Substitutions in a nanobody against a DUF1499 protein

The target was a DUF1499 domain-containing protein from Nitrospirota.

Target sequence: MIRSLQPCPSSPNCVSTQASGQGHGILPYRYQKTLAEAKETLKTIVADLPRAKLVEEDGDYLHYEFTSLLLRFVDDVEFVFDDATRTIHFRSASRTGYSDLGVNRRRMEEIRVVVEGRL

Starting nanobody, numbered sequentially along the chain: EVQLVESGGGVVQPGGSLRLSCAASGFTISDYIMSWVRQAPGKGPEWVSSISDDGDDTLYADSVKGRFTISRDNSKNTLYLQMNSLRPEDTALYYCAKEGLFDDDLDYSSQGTLVTVSS

Predicted starting complex, target first:
């Protein structure tokens, strides 16, 4: 069963590959390797990021918590692999507050730079 | 070598104002969320304020909202904190810091700048 990503709230502290308009949208990642290889590559990259914690893995789904040392915010990053289209969908969102200082979008774009060419 | 050099501290009466500066070298502040942190005598570090990489978003601790203003001048690689309506409780050593999204780079390599609010 493919886990679906929750929609973003109205606050600007959420980006999702499955959202439309109004600053929430973001392009998914693409992969050319097998699902298993792509999943392990992504997990290895995310495991090296500061204050990232894998909190759930279920089939084609990954859920990480990221914390800030200074701000003490917790952000949830969820990935869903759609192997039919070789696409990694994701949602990155802060649990609290209104503004995230652009952190959720920046995190996912910086991960894209690192995964590019390795998926 | 990453360096952060704070200046602008001093002794001021309650209700007064000071403007702190943090000159960065060895990295480009436009790539980072930048923060001010303070440490009062006998207490642990307290987050004060943060500003997004482009300067469009700011966050403040409740204790300083409405009195302090964080800003940045990316062309001078410098972060600022305008402090108005100062109170004795604002007495602390003030540091600037960057928080790396992709490394554990919470850097306080400088001595900070001392602010004393005293009648």
């Amino acid at each position: 069963m493919i886990r679906s990503l929750q929609p973003c709230p109205s606050s600007p502290n959420c980006v999702s590959t499955q959202a439309s308009g109004q600053g929430h949208g973001i392009l998914p990642y693409r992969y050319q390797k097998t699902l298993a290889e792509a999943k392990e590559t992504l997990k290895t990259i995310v495991a090296d990021l500061p204050r990232a914690k894998l909190v759930e893995e279920d089939g084609d789904y990954l859920h990480y918590e990221f914390t800030s040392l200074l701000l003490r915010f917790v952000d949830d990053v969820e990935f869903v692999f759609d192997d039919a289209t070789r696409t990694i969908h994701f949602r990155s969102a802060s649990r609290t507050g209104y503004s995230d200082l652009g952190v959720n979008r920046r995190r996912m774009e910086e991960i894209r730079v690192v995964v590019e060419g390795r998926l | 070598e990453v360096q952060l050099v704070e200046s602008g501290g001093g002794v001021v009466q309650p209700g007064g104002s000071l403007r702190l500066s943090c000159a960065a070298s060895g990295f480009t502040i436009s790539d980072y969320i930048m923060s001010w942190v303070r440490q009062a005598p006998g207490k642990g570090p307290e987050w004060v304020s943060s500003i997004s990489d482009d300067g469009d978003d700011t966050l403040y601790a409740d204790s300083v909202k409405g009195r302090f203003t964080i800003s940045r001048d990316n062309s001078k690689n410098t972060l600022y904190l305008q402090m108005n309506s100062l109170r004795p409780e604002d007495t602390a050593l003030y540091y600037c810091a960057k928080e790396g999204l992709f490394d554990d780079d919470l850097d306080y390599s400088s001595q900070g700048t001392l602010v004393t609010v005293s009648s």

Every structure and every change in binding came from prediction, not measurement.

The first design, S52W, ranked worse than the starting nanobody, which remained the baseline. S52 had rested against L101 in a target loop, but with tryptophan the nanobody could not be placed confidently. The indole ring was probably too large for the site.

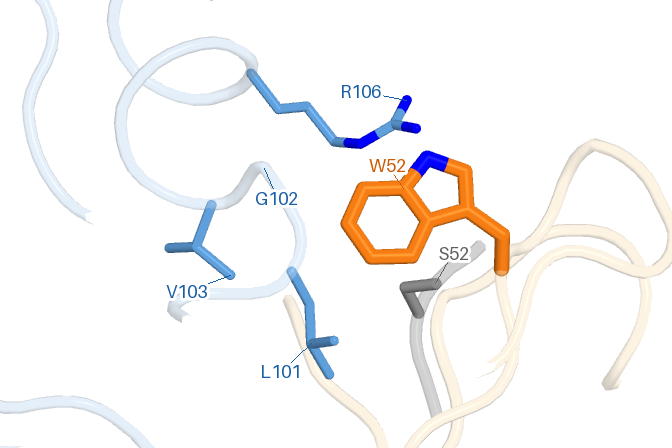
S52W near target L101 and R106, with the old side chain gray, the new one orange and target residues blue. Here and below, any dashes link polar atoms that lie close in one sampled model; only those that persist from model to model count as bonds in the text.

Combining I33D, L59F and F102L reduced predicted binding. I33 and L59 had both touched target L101, L59 had also reached F73, and F102 had lain against target L49, E110 and V114. No reliable complex emerged. A charge beside the target leucine may have been costly, but the three effects could not be separated.

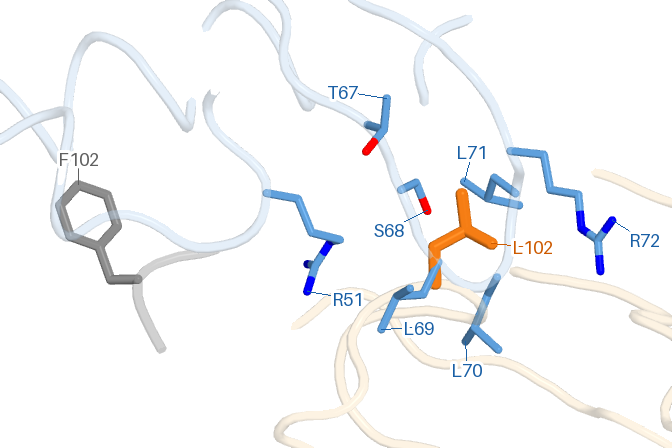
F102L laid onto the baseline pose, with target R51, S68, L69 and L70.

D53Y improved predicted binding and was carried forward. The aspartate had formed a salt bridge with R106 on a target helix, and tyrosine packed against the same arginine instead. An aromatic ring can lie along an arginine's aliphatic stem or flat guanidinium group, which may have been worth more than the ion pair. Elsewhere, nanobody E99 gained contact with target L69 and a hydrogen bond to the L70 backbone, while nanobody L101 reached target R107.

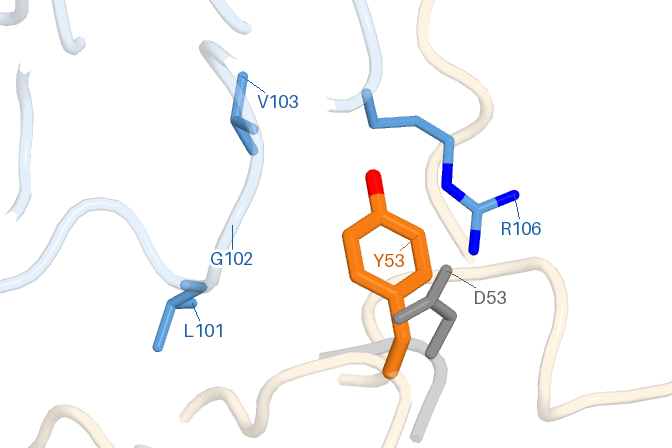
D53Y beside target G102, V103 and R106.

On this new baseline, D57N, E99Q and L106V together caused a large predicted loss. D57 had hydrogen-bonded to target S99, E99 had paired with target R51 and the backbone of L69 and L70, and L106 had packed against those two leucines. Removing two charges and shortening a hydrophobic side chain left the binding mode uncertain, with no single substitution identifiable as the cause.

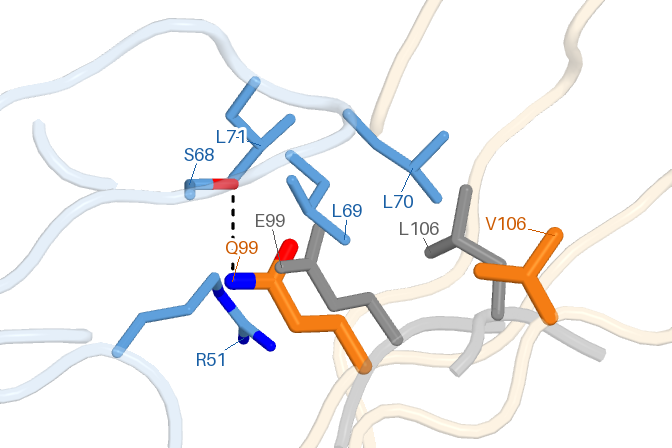
E99Q and L106V with target R51, L69 and L70.

With E99N alone, predicted affinity decreased. Glutamate had supplied a salt bridge to target R51 and hydrogen bonds to the L69 and L70 backbone, whereas asparagine only grazed L70. Other contacts also disappeared, including that of nanobody L106 with target L69. The shorter, neutral side chain apparently could not hold this loop.

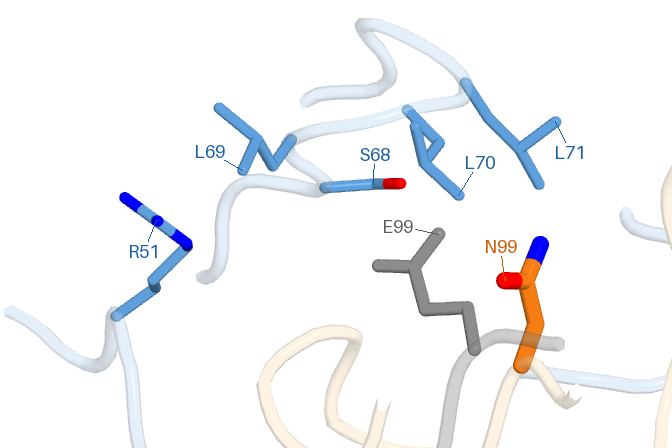
E99N with target R51, S68, L69 and L70.

L59W ranked far worse than the baseline. Leucine had fitted against target F73 and L101, and its replacement gave no dependable pose. Although tryptophan is also hydrophobic, the patch probably lacked room for it.

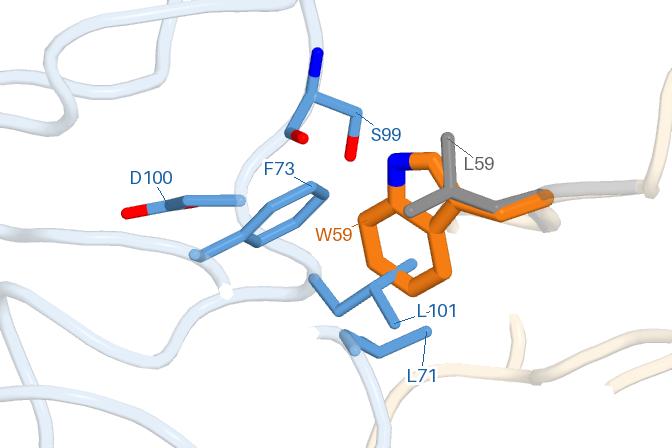
L59W laid onto the baseline pose, near target L71, F73 and L101.

L106I brought a predicted gain and became part of the baseline. Isoleucine met target L69 and L70 just as leucine had, while nanobody E99 lost its contact with target S68. The contacts did not explain the gain, though branching closer to the backbone may have suited the leucine pair.

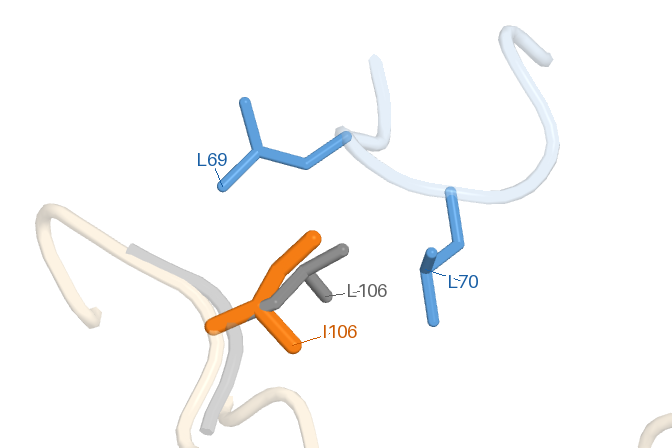
L106I against target L69 and L70.

The design carrying S35Y, L59D and L101I was much less likely to bind, by the model. S35 had only brushed target L70, and L59 had covered target F73 and L101. The nanobody's own L101 had lain along target V103, R106 and R107, with a backbone hydrogen bond to R51. The new complex could not be modelled with confidence. Added bulk, charge on a hydrophobic patch and altered branching were all possible causes.

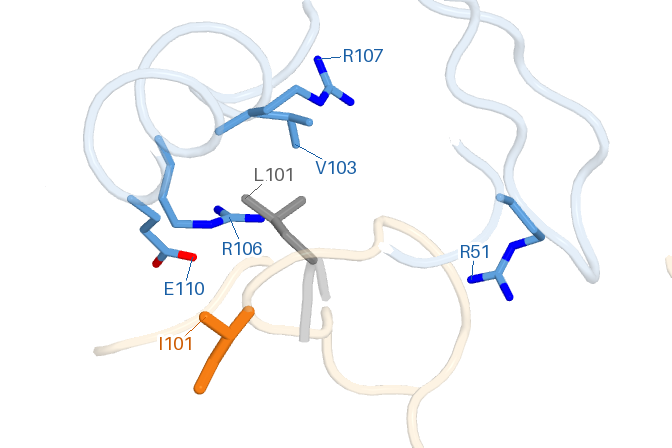
Nanobody L101I with target R51, V103, R106 and R107.

S52G, F102R and D107V together increased predicted affinity, and all three entered the baseline. F102 had packed against target L49, R107, E110 and I111. Arginine kept L49 and formed a salt bridge with E110, a plausible match for a site with both nonpolar and acidic surface. G52 retained only a faint contact with target L101, and nanobody position 107 had no steady partner before or after. Y53 gained target V103, but D57, L59 and E99 lost their respective links to target S99, F73 and R51. The new salt bridge may have helped, although the gain could be assigned only to the group.

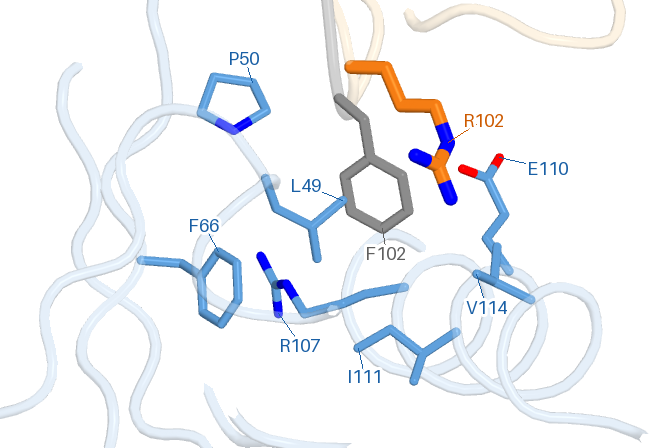
F102R among target L49, R107, E110 and I111.

After D104E, predicted binding was essentially unchanged, and the baseline kept its aspartate. Either acid merely skimmed target P50, R51 and L69, so the extra methylene seemed to find nothing useful to reach.

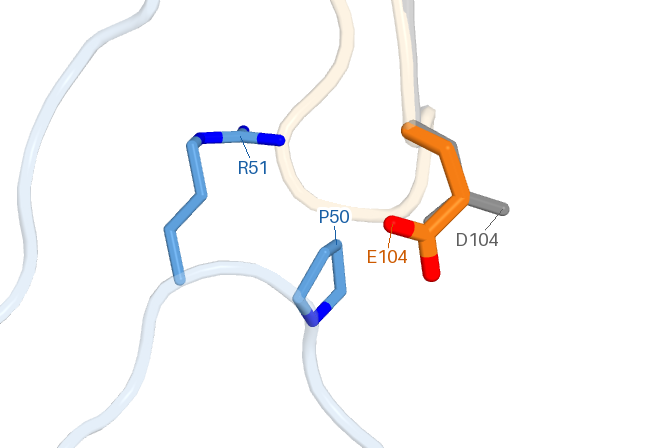
D104E near target P50 and R51.

S50D sharply reduced predicted binding. Serine had scarcely met target L70, L71 and L101, whereas aspartate pressed against the last two. Nanobody W47 lost target L70 and L71, and R102 lost target L49, although some contacts were gained, including the salt bridge from E99 to target R51. Burying a carboxylate among leucines, and disturbing the tryptophan, probably outweighed those gains.

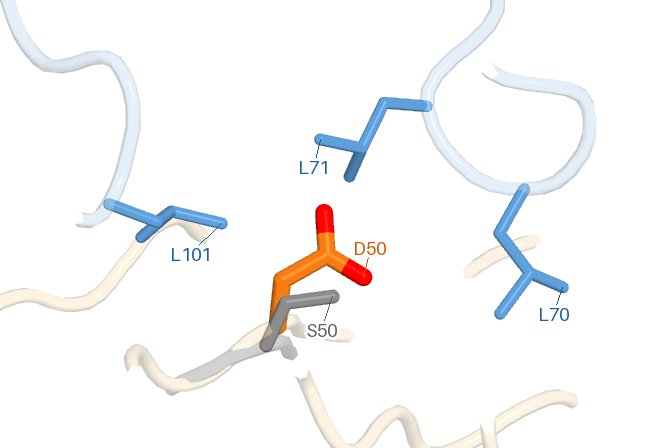
S50D with target L70, L71 and L101.

S50Y, at the same position, also ranked far worse. No trustworthy pose was found, suggesting that the space beside the target leucines could accommodate serine but not an aromatic ring. Both results pointed to a need for a small, uncharged residue.

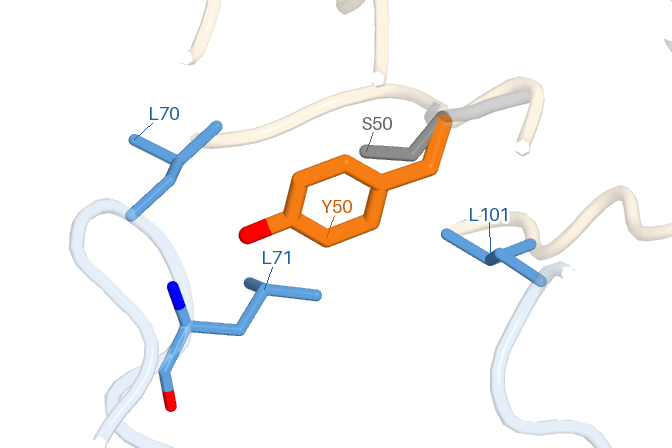
S50Y laid onto the baseline pose, with target L70, L71 and L101.

G52P produced a large predicted loss. Glycine had hardly touched target L101, so losing that contact seemed insufficient to explain why the complex became uncertain. Proline restricts the backbone and removes its amide hydrogen, which may have distorted the loop carrying nanobody Y53.

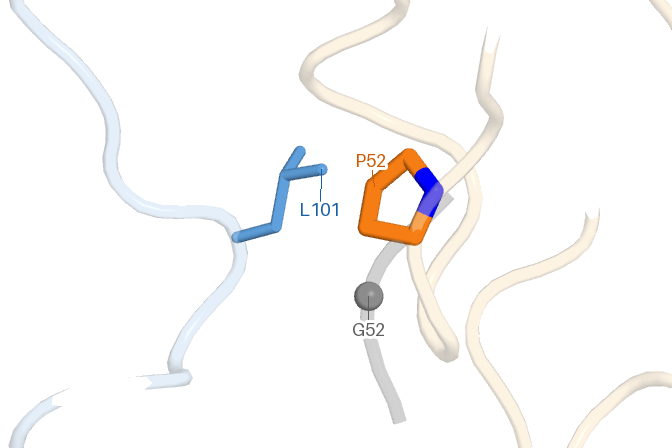
G52P beside target L101.

Y53D restored the starting residue and greatly decreased predicted affinity. Tyrosine had by now spread across target G102, V103 and R106, and without it the nanobody had no well-defined placement. Since aspartate had been tolerated at the start, the intervening substitutions may have made the interface more dependent on the ring.

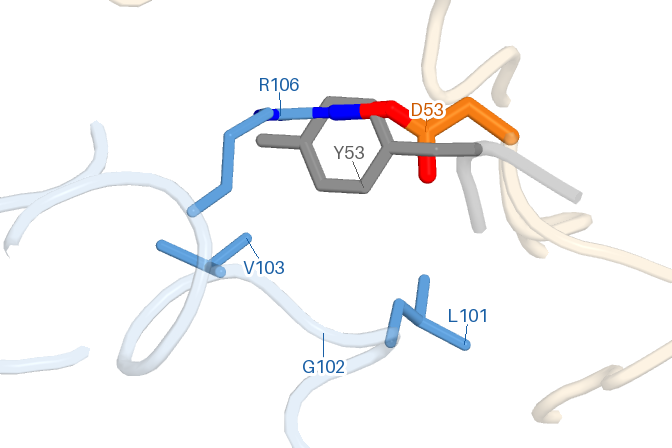
Y53D with target G102, V103 and R106.

The combination of L101W, R102F and I106L ranked far below the baseline. Nanobody L101 had contacted target R106 and R107. Tryptophan kept R107, lost R106 and added F66, T67, S68 and V103. F102 traded the salt bridge with target E110 for packing along that helix, and L106 still met target L69 and L70. Despite gains elsewhere, W47 lost target L70 and D103 lost its backbone hydrogen bond to target R51. Broader contact thus did not mean better predicted binding, but with two reversions included, the tryptophan could not be blamed alone.

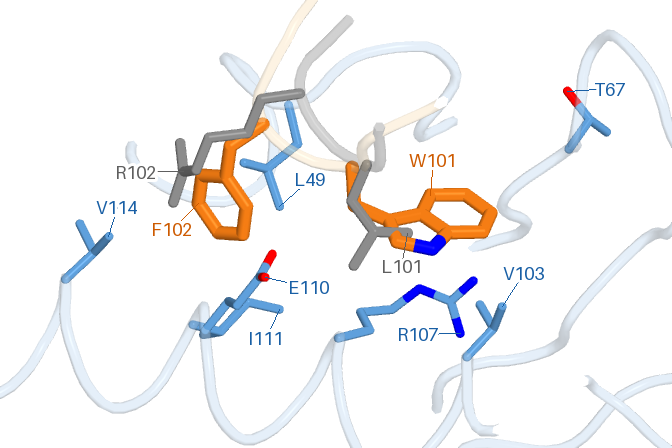
L101W and R102F with target L49, T67, V103, R107 and E110.

Y53E left the nanobody much less likely to bind, by the model. The ring had covered target G102, V103 and R106, and glutamate yielded no convincing complex. As with aspartate, a charge complementary to R106 appeared to be a poor replacement for aromatic packing.

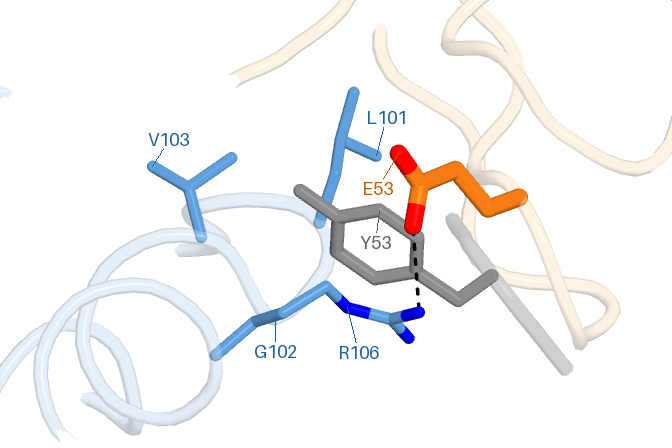
Y53E near target G102, V103 and R106.

The best design carried S52G, D53Y, F102R, L106I and D107V. It ranked far better than the starting nanobody, and its interface was predicted with confidence.

Final sequence: EVQLVESGGGVVQPGGSLRLSCAASGFTISDYIMSWVRQAPGKGPEWVSSIGYDGDDTLYADSVKGRFTISRDNSKNTLYLQMNSLRPEDTALYYCAKEGLRDDDIVYSSQGTLVTVSS

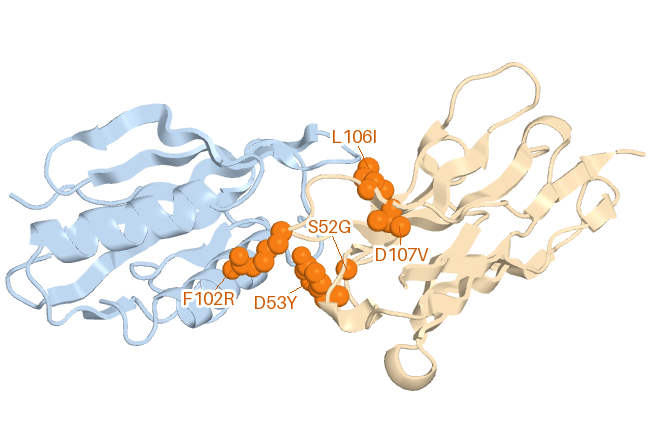
The whole final complex, with the target pale blue, the nanobody pale orange and side chains that differ from the start as orange spheres.

Overall, the predictions favored hydrophobic cover for the target's loop leucines. Nanobody V37, W47 and I106 covered the stretch from L69 to L71, with isoleucine preferred to leucine at 106, while I33, D57 and L59 surrounded target L101. Glutamate at nanobody position 99 reached the backbone of target L69 and L70 where asparagine did not. Along the target helix, the favored arrangement placed Y53 against V103 and R106, nanobody L101 against R106 and R107, and R102 beside E110, although that arginine was introduced only in combination. A salt bridge from D31 to target R106 and a backbone hydrogen bond from D103 to target R51 completed the modelled interface.

On the nanobody, the predictions favored small residues at 50 and 52. They argued against aspartate or tyrosine at 50, tryptophan or proline at 52, an acid at 53 and tryptophan at 59.